The starting design is a 78-residue minibinder that lays two helices against strands and loops of a Streptomyces peptidase inhibitor.

Target: MLSIAAVSLSIFGVNAASMGAAQAQVPTACTVGVNCPPYSCETGEACLYYNSIENGLNGIFKQHGDIADYRYSATGQALAFQISNYGGEGANQPVKNNAAAVWNRSDHRFGVFYNSSYNCSVACQSIPSLVRVNLNSSLKNNNASGYYY

Starting design: NDDENDRLLRELQELLKEIIDRVYPDGQPPSPEAEAMTDSLQAGYQAIAMENPDNREAMEELRRRLRRALRELDEEDQ

On binder helix 1, Q13, L16 and K17 gather around target L130, I20 and Y24 rest on target W103, and D21 pairs with target R105. On helix 2, E35, D39 and Q42 engage target R132, while Y45, Q46, A49 and M50 cover target V131 and P128.

Structures and effects alike are computed rather than measured, each effect reflecting how a model rates the predicted interface. Every variant is made from, and compared with, the best design so far, called the template.

## K17E

Problem: What happens when K17E reverses a charge on helix 1?

Solution: Predicted affinity falls. The lysine hydrogen-bonds to target T43 and lies against target L130. Glutamate is shorter and negative, so it may be unable to do the same, but the variant cannot be placed reliably enough to tell.

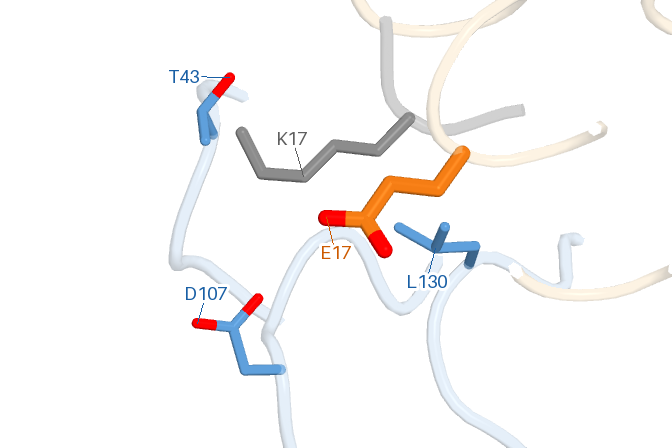
K17E is shown with the old side chain in gray, the new one in orange, and target T43, D107 and L130 in blue. Only one of the repeated predictions is pictured each time, with dashes for its possible hydrogen bonds; the discussion ignores those that don't recur across predictions.

## Q28L/Q42W

Problem: How does Q28L/Q42W fare, making a loop glutamine and a helix 2 glutamine hydrophobic?

Solution: The pair is computed to be unfavorable. Binder Q28 only grazes target S40 and N85, whereas Q42 hydrogen-bonds to the backbone of target R132. A bulky tryptophan could disrupt that bond, though the new pose is uncertain and neither substitution is isolated.

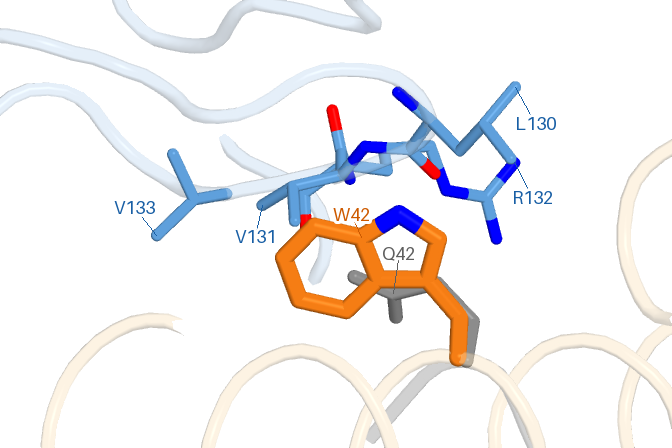
Q42W is overlaid on the template's pose beside target L130, V131, R132 and V133.

## K17I

Problem: What if K17I puts an uncharged, branched side chain on helix 1?

Solution: This variant is a poorer predicted binder, with no dependable pose. Isoleucine offers hydrocarbon but cannot hydrogen-bond to target T43 through its side chain. Taken with K17E, this suggests that the lysine's amino group matters.

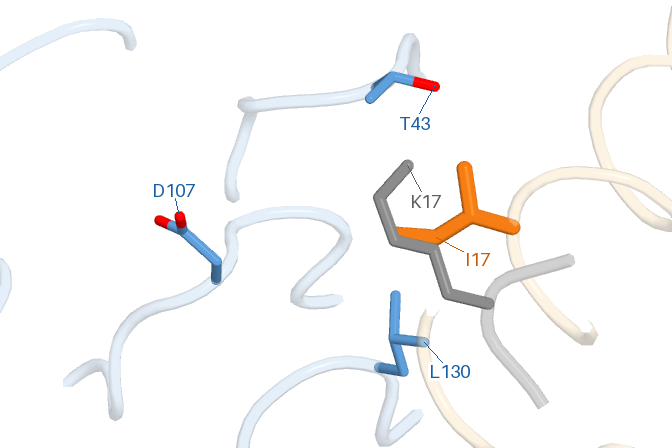
K17I appears with target T43, D107 and L130.

## Q13K/K17I

Problem: What follows when Q13K/K17I moves the lysine one helical turn earlier?

Solution: The move is predicted to impair binding. In the template, Q13 and K17 hydrogen-bond to target S129 and T43, respectively. The variant's contacts are uncertain, but preserving the helix's net charge is apparently not enough.

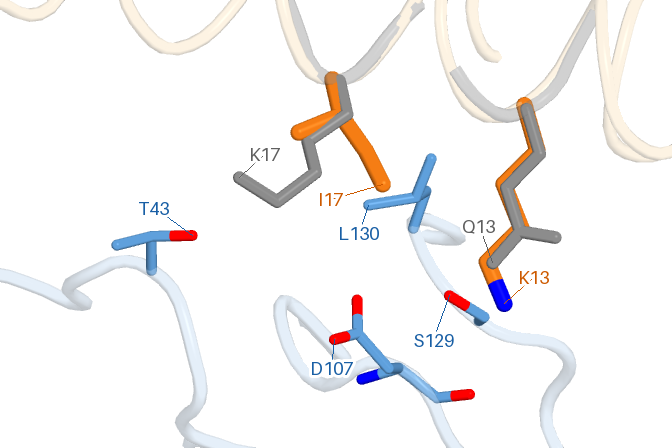
Q13K/K17I is overlaid on the template's pose near target T43, D107, S129 and L130.

## E35T/Y45R

Problem: How does the design respond when E35T/Y45R makes helix 2 more positive?

Solution: The substitutions are predicted to be harmful. Binder E35 forms a salt bridge with target R132 and a hydrogen bond with target Y86, while Y45 leans on target V131. Threonine cannot supply that salt bridge, a plausible cost, but with paired changes and an unreliable pose the cause stays open.

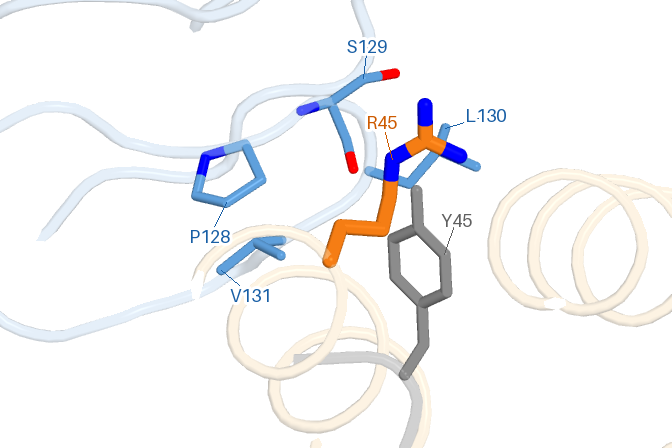
Y45R is overlaid on the template's pose alongside target P128, S129, L130 and V131.

## D21W

Problem: What does D21W do, trading a small acid on helix 1 for a large aromatic?

Solution: Computed affinity drops. The aspartate forms a salt bridge with target R105. Tryptophan can stack on arginine, but no trustworthy pose emerges to suggest that it does here. The starting design remains the template.

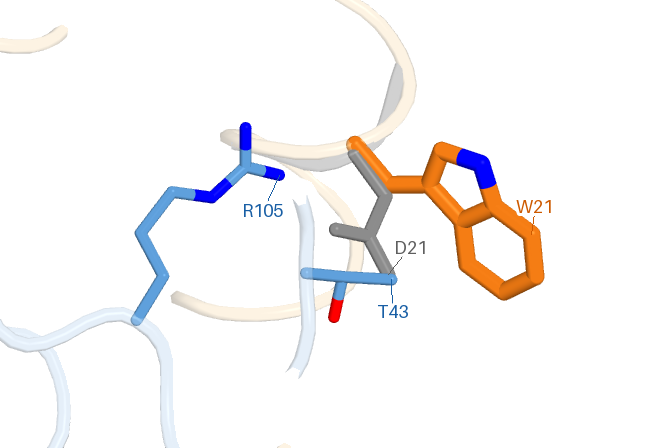
D21W is overlaid on the template's pose next to target T43 and R105.

## A47H/M50E

Problem: What comes of A47H/M50E, which places polar side chains late in helix 2?

Solution: Predicted affinity rises sharply, and this variant becomes the template. Binder E50 rests on target P128 as methionine did, position 47 has no lasting target contact before or after, and Y45 loses its packing against target V131. These contacts do not explain the gain, and neither substitution can be credited alone.

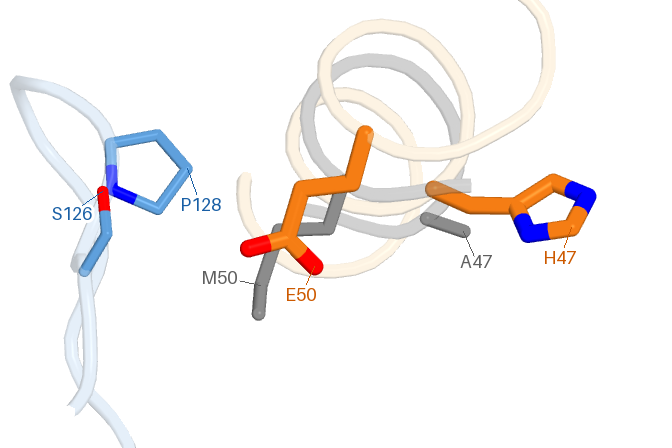
A47H/M50E is shown with target S126 and P128.

## A49V/N52L

Problem: How does A49V/N52L fare, adding hydrocarbon to helix 2 and the following loop?

Solution: It is computed to be favorable, and both substitutions are carried forward. In the template, A49 no longer touches the target consistently, but the larger valine reaches target P128. Position 52 makes no steady contact as either residue. Nonpolar packing on the proline ring may explain the gain, although L52 could contribute indirectly.

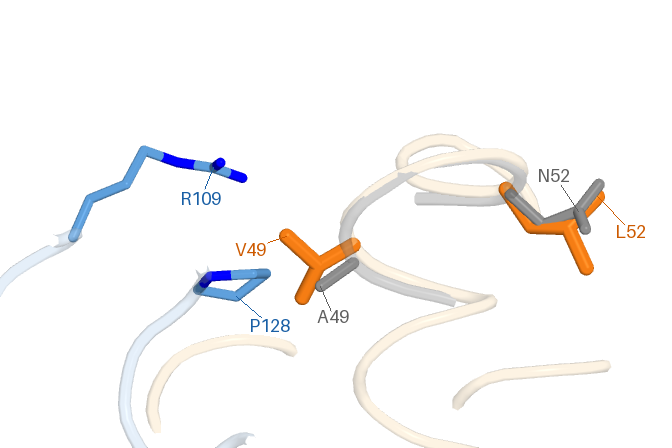
A49V/N52L appears with target R109 and P128.

## Y24V/A43F

Problem: What if Y24V/A43F removes a ring from helix 1 and adds one to helix 2?

Solution: The result is a far poorer predicted binder. V24 still meets target W103 and makes a backbone hydrogen bond to target R105, while F43, like the alanine, finds no steady partner. The pose shifts: the binder's loop gains contacts through D26 and P29, but Q13 stops packing on target L130 and I20 leaves target W103. The loop contacts seem a poor exchange for that packing.

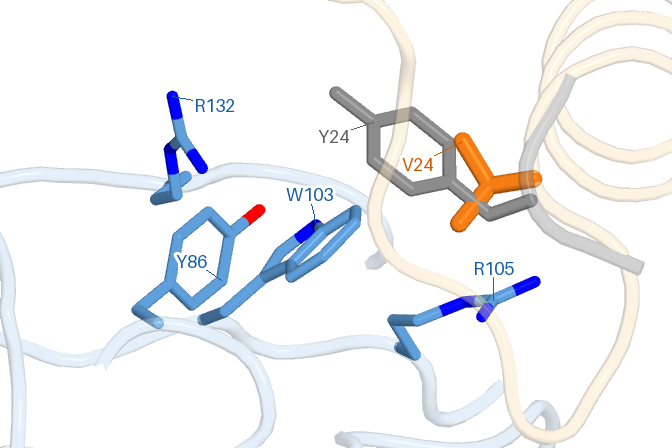
Y24V is shown among target Y86, W103, R105 and R132.

## Y24V/Q42G

Problem: What happens when Y24V/Q42G shrinks a residue on each binding helix?

Solution: The pair is predicted to be roughly harmless, and the template stays. V24 remains on target W103, while G42 loses the glutamine's hydrogen bond to target R132 and only brushes target V131. Binder Q13, I20 and V49 lose some packing, but Q13 bonds to the backbone of target D107, and P29 and P30 settle on target N85 and Y86. Gains and losses may cancel.

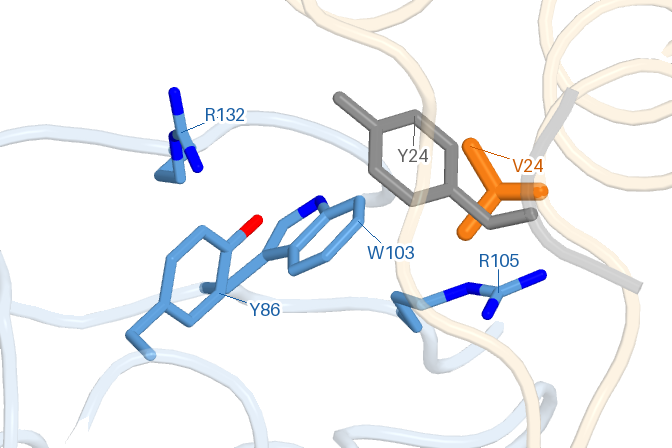
Y24V appears beside target Y86, W103, R105 and R132.

## P25A

Problem: What is the effect of P25A, in the loop just after helix 1?

Solution: It is predicted to improve binding and joins the template. Neither residue has a steady contact with the target, so the interface offers no explanation. Proline restricts the backbone, and alanine may let the loop sit more comfortably.

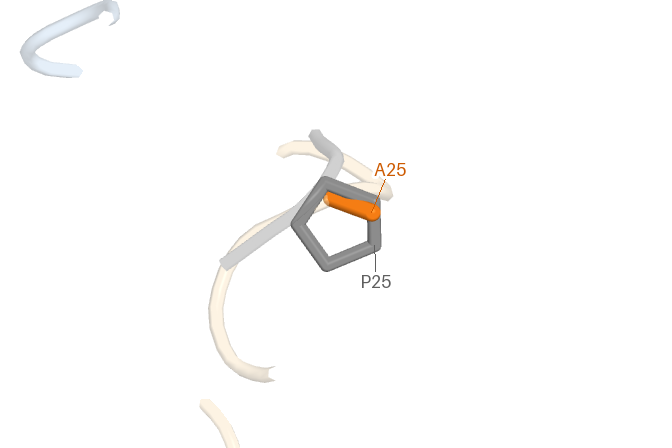
P25A is shown with no target residue close enough to draw.

## Y24V

Problem: How does Y24V fare by itself?

Solution: Modelled affinity falls. Valine keeps contact with target W103, but binder K17 swaps its hydrogen bond to target T43 for a salt bridge with target D107. The broad tyrosine ring may seat helix 1 better, although the neutral Y24V/Q42G result suggests that this depends on the surrounding sequence.

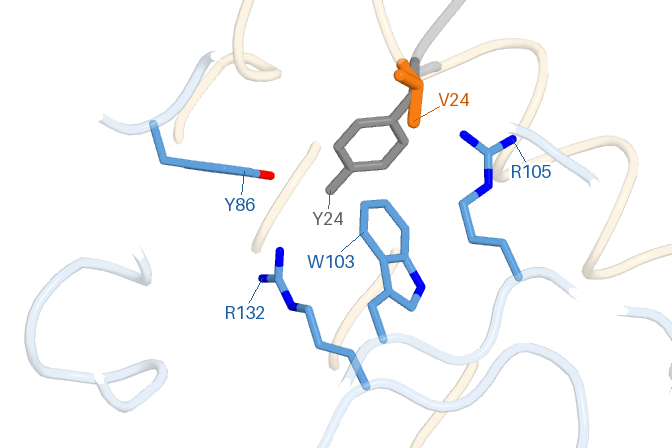
Y24V is drawn with target Y86, W103, R105 and R132.

## K17I/I20Q

Problem: What does K17I/I20Q do, swapping polar and nonpolar character along helix 1?

Solution: It is computed to be strongly unfavorable. I17 stays against target L130 but lacks the bond to target T43. Q20 gives up isoleucine's packing on target W103 and R105 for a hydrogen bond to the backbone of target L130, and binder Q13 loses its bond to target S129. The new bond apparently cannot repay these losses.

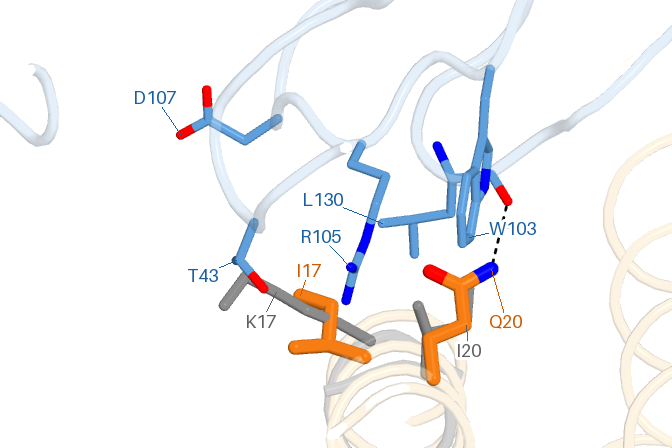
K17I/I20Q is shown with target T43, W103, R105, D107 and L130.

## I19V/G44A

Problem: What follows when I19V/G44A trims a side chain on helix 1 and adds a methyl group on helix 2?

Solution: Predicted affinity is about the same, and the template is retained. Neither position engages the target steadily before or after, which may be why these modest changes are tolerated.

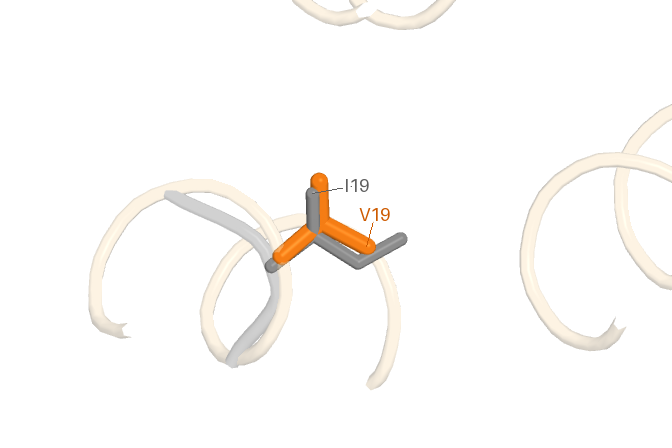
I19V is shown with no target residue near enough to include.

## K17I on the current template

Problem: How does K17I behave alone, now that the template has changed?

Solution: It is predicted to be very harmful. Isoleucine preserves the packing on target L130, and the only contact lost is the hydrogen bond to target T43. This points to lysine's charged, hydrogen-bonding tip as the valuable part, consistent with every other substitution tried here.

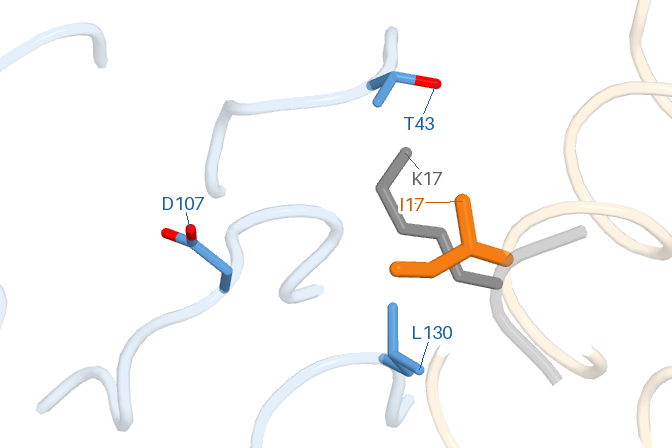
K17I is drawn beside target T43, D107 and L130.

## I20Q/Y24V

Problem: What if I20Q/Y24V alters neighboring turns of helix 1?

Solution: Computed affinity falls steeply. Both new residues touch target W103, and Q20 bonds to the backbone of target L130, but it no longer packs against target R105. Binder Q13 loses its bond to target S129, and K17 turns from target T43 to D107. Binder D26 gains a bond to target S40 but approaches the like charge of target E42. The cost may be spread across this rearranged network.

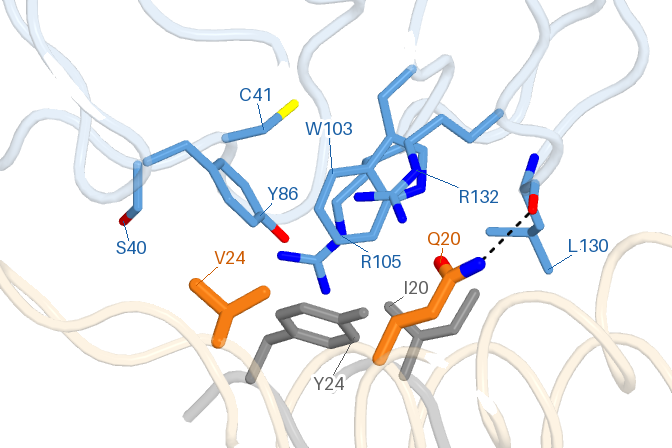
I20Q/Y24V appears with target residues including Y86, W103, R105, L130 and R132.

## A43F

Problem: What does A43F on helix 2 do by itself?

Solution: It is computed to be about neutral and is not kept. Neither side chain holds a contact with the target. The large predicted loss with Y24V/A43F therefore seems unlikely to come from phenylalanine alone, though the templates differ.

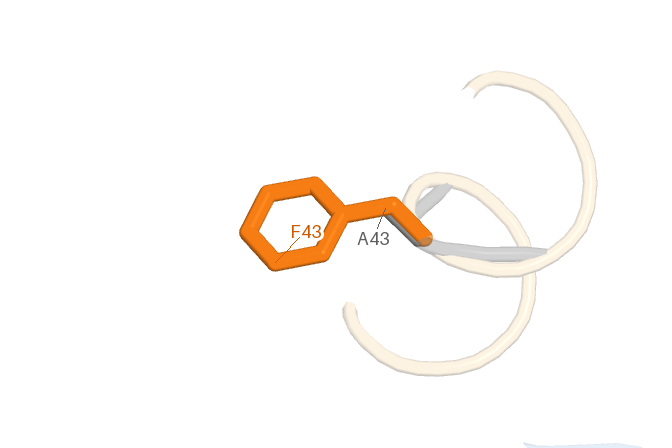
A43F is shown with no target residue within drawing distance.

## G27Q/Y45N

Problem: How does G27Q/Y45N fare, giving a loop glycine a side chain and taking a ring off helix 2?

Solution: The pair is predicted to impair binding severely. G27 only skims target S40 and N85, as Y45 does target S129 and V131, and neither replacement keeps a steady contact. The pose shifts, and binder Q13 loses its hold on target S129 and L130. Glycine's flexibility or tyrosine's bulk may help position the binder, but this variant cannot separate them.

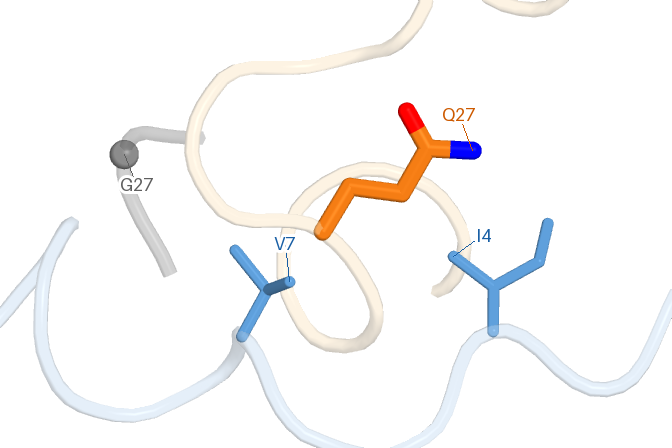
G27Q is shown near target I4 and V7, with the old binder overlaid on the new pose.

## The final design

The best design combines P25A, A47H/M50E and A49V/N52L. It is a far better predicted binder than the start, with a confidently modelled interface.

Final design: NDDENDRLLRELQELLKEIIDRVYADGQPPSPEAEAMTDSLQAGYQHIVEELPDNREAMEELRRRLRRALRELDEEDQ

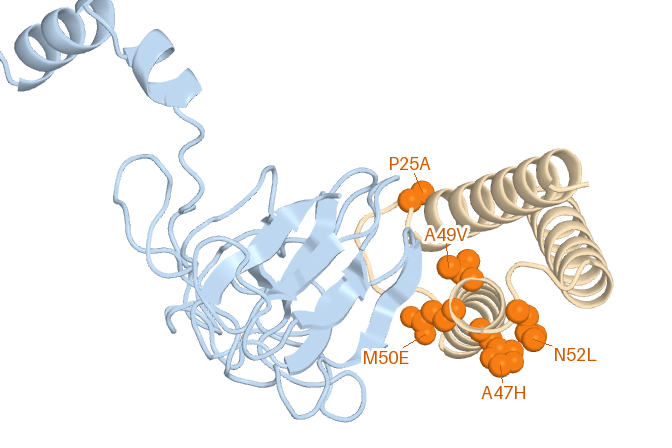
The whole final complex shows the target in pale blue, the binder in pale orange, and side chains that differ from the start as orange spheres.

## What this target wants

On binder helix 1, the predictions favor nonpolar packing flanked by specific polar contacts. L16 covers target L130, while a hydrophobic I20 and preferably an aromatic Y24 meet target W103. Around them, Q13 bonds to target S129, K17 to target T43, and an acidic D21 to target T43 and R105. The case for lysine at 17 is the clearest.

On helix 2, the favored design keeps acidic E35 and D39 against target R132 and the glutamines Q42 and Q46 over target V131, although none was tested alone. V49 and E50 sit on target P128, each having arrived with a partner substitution. In the loop after helix 1, alanine is preferred to proline at 25.

The predictions discourage glutamate or isoleucine at 17, tryptophan at 21, and the combinations that make position 20 polar, remove the acid at 35, put tryptophan at 42 or replace G27 and Y45 together. They favor preserving the contact face of helix 1 and refining the loop beside it and the far end of helix 2.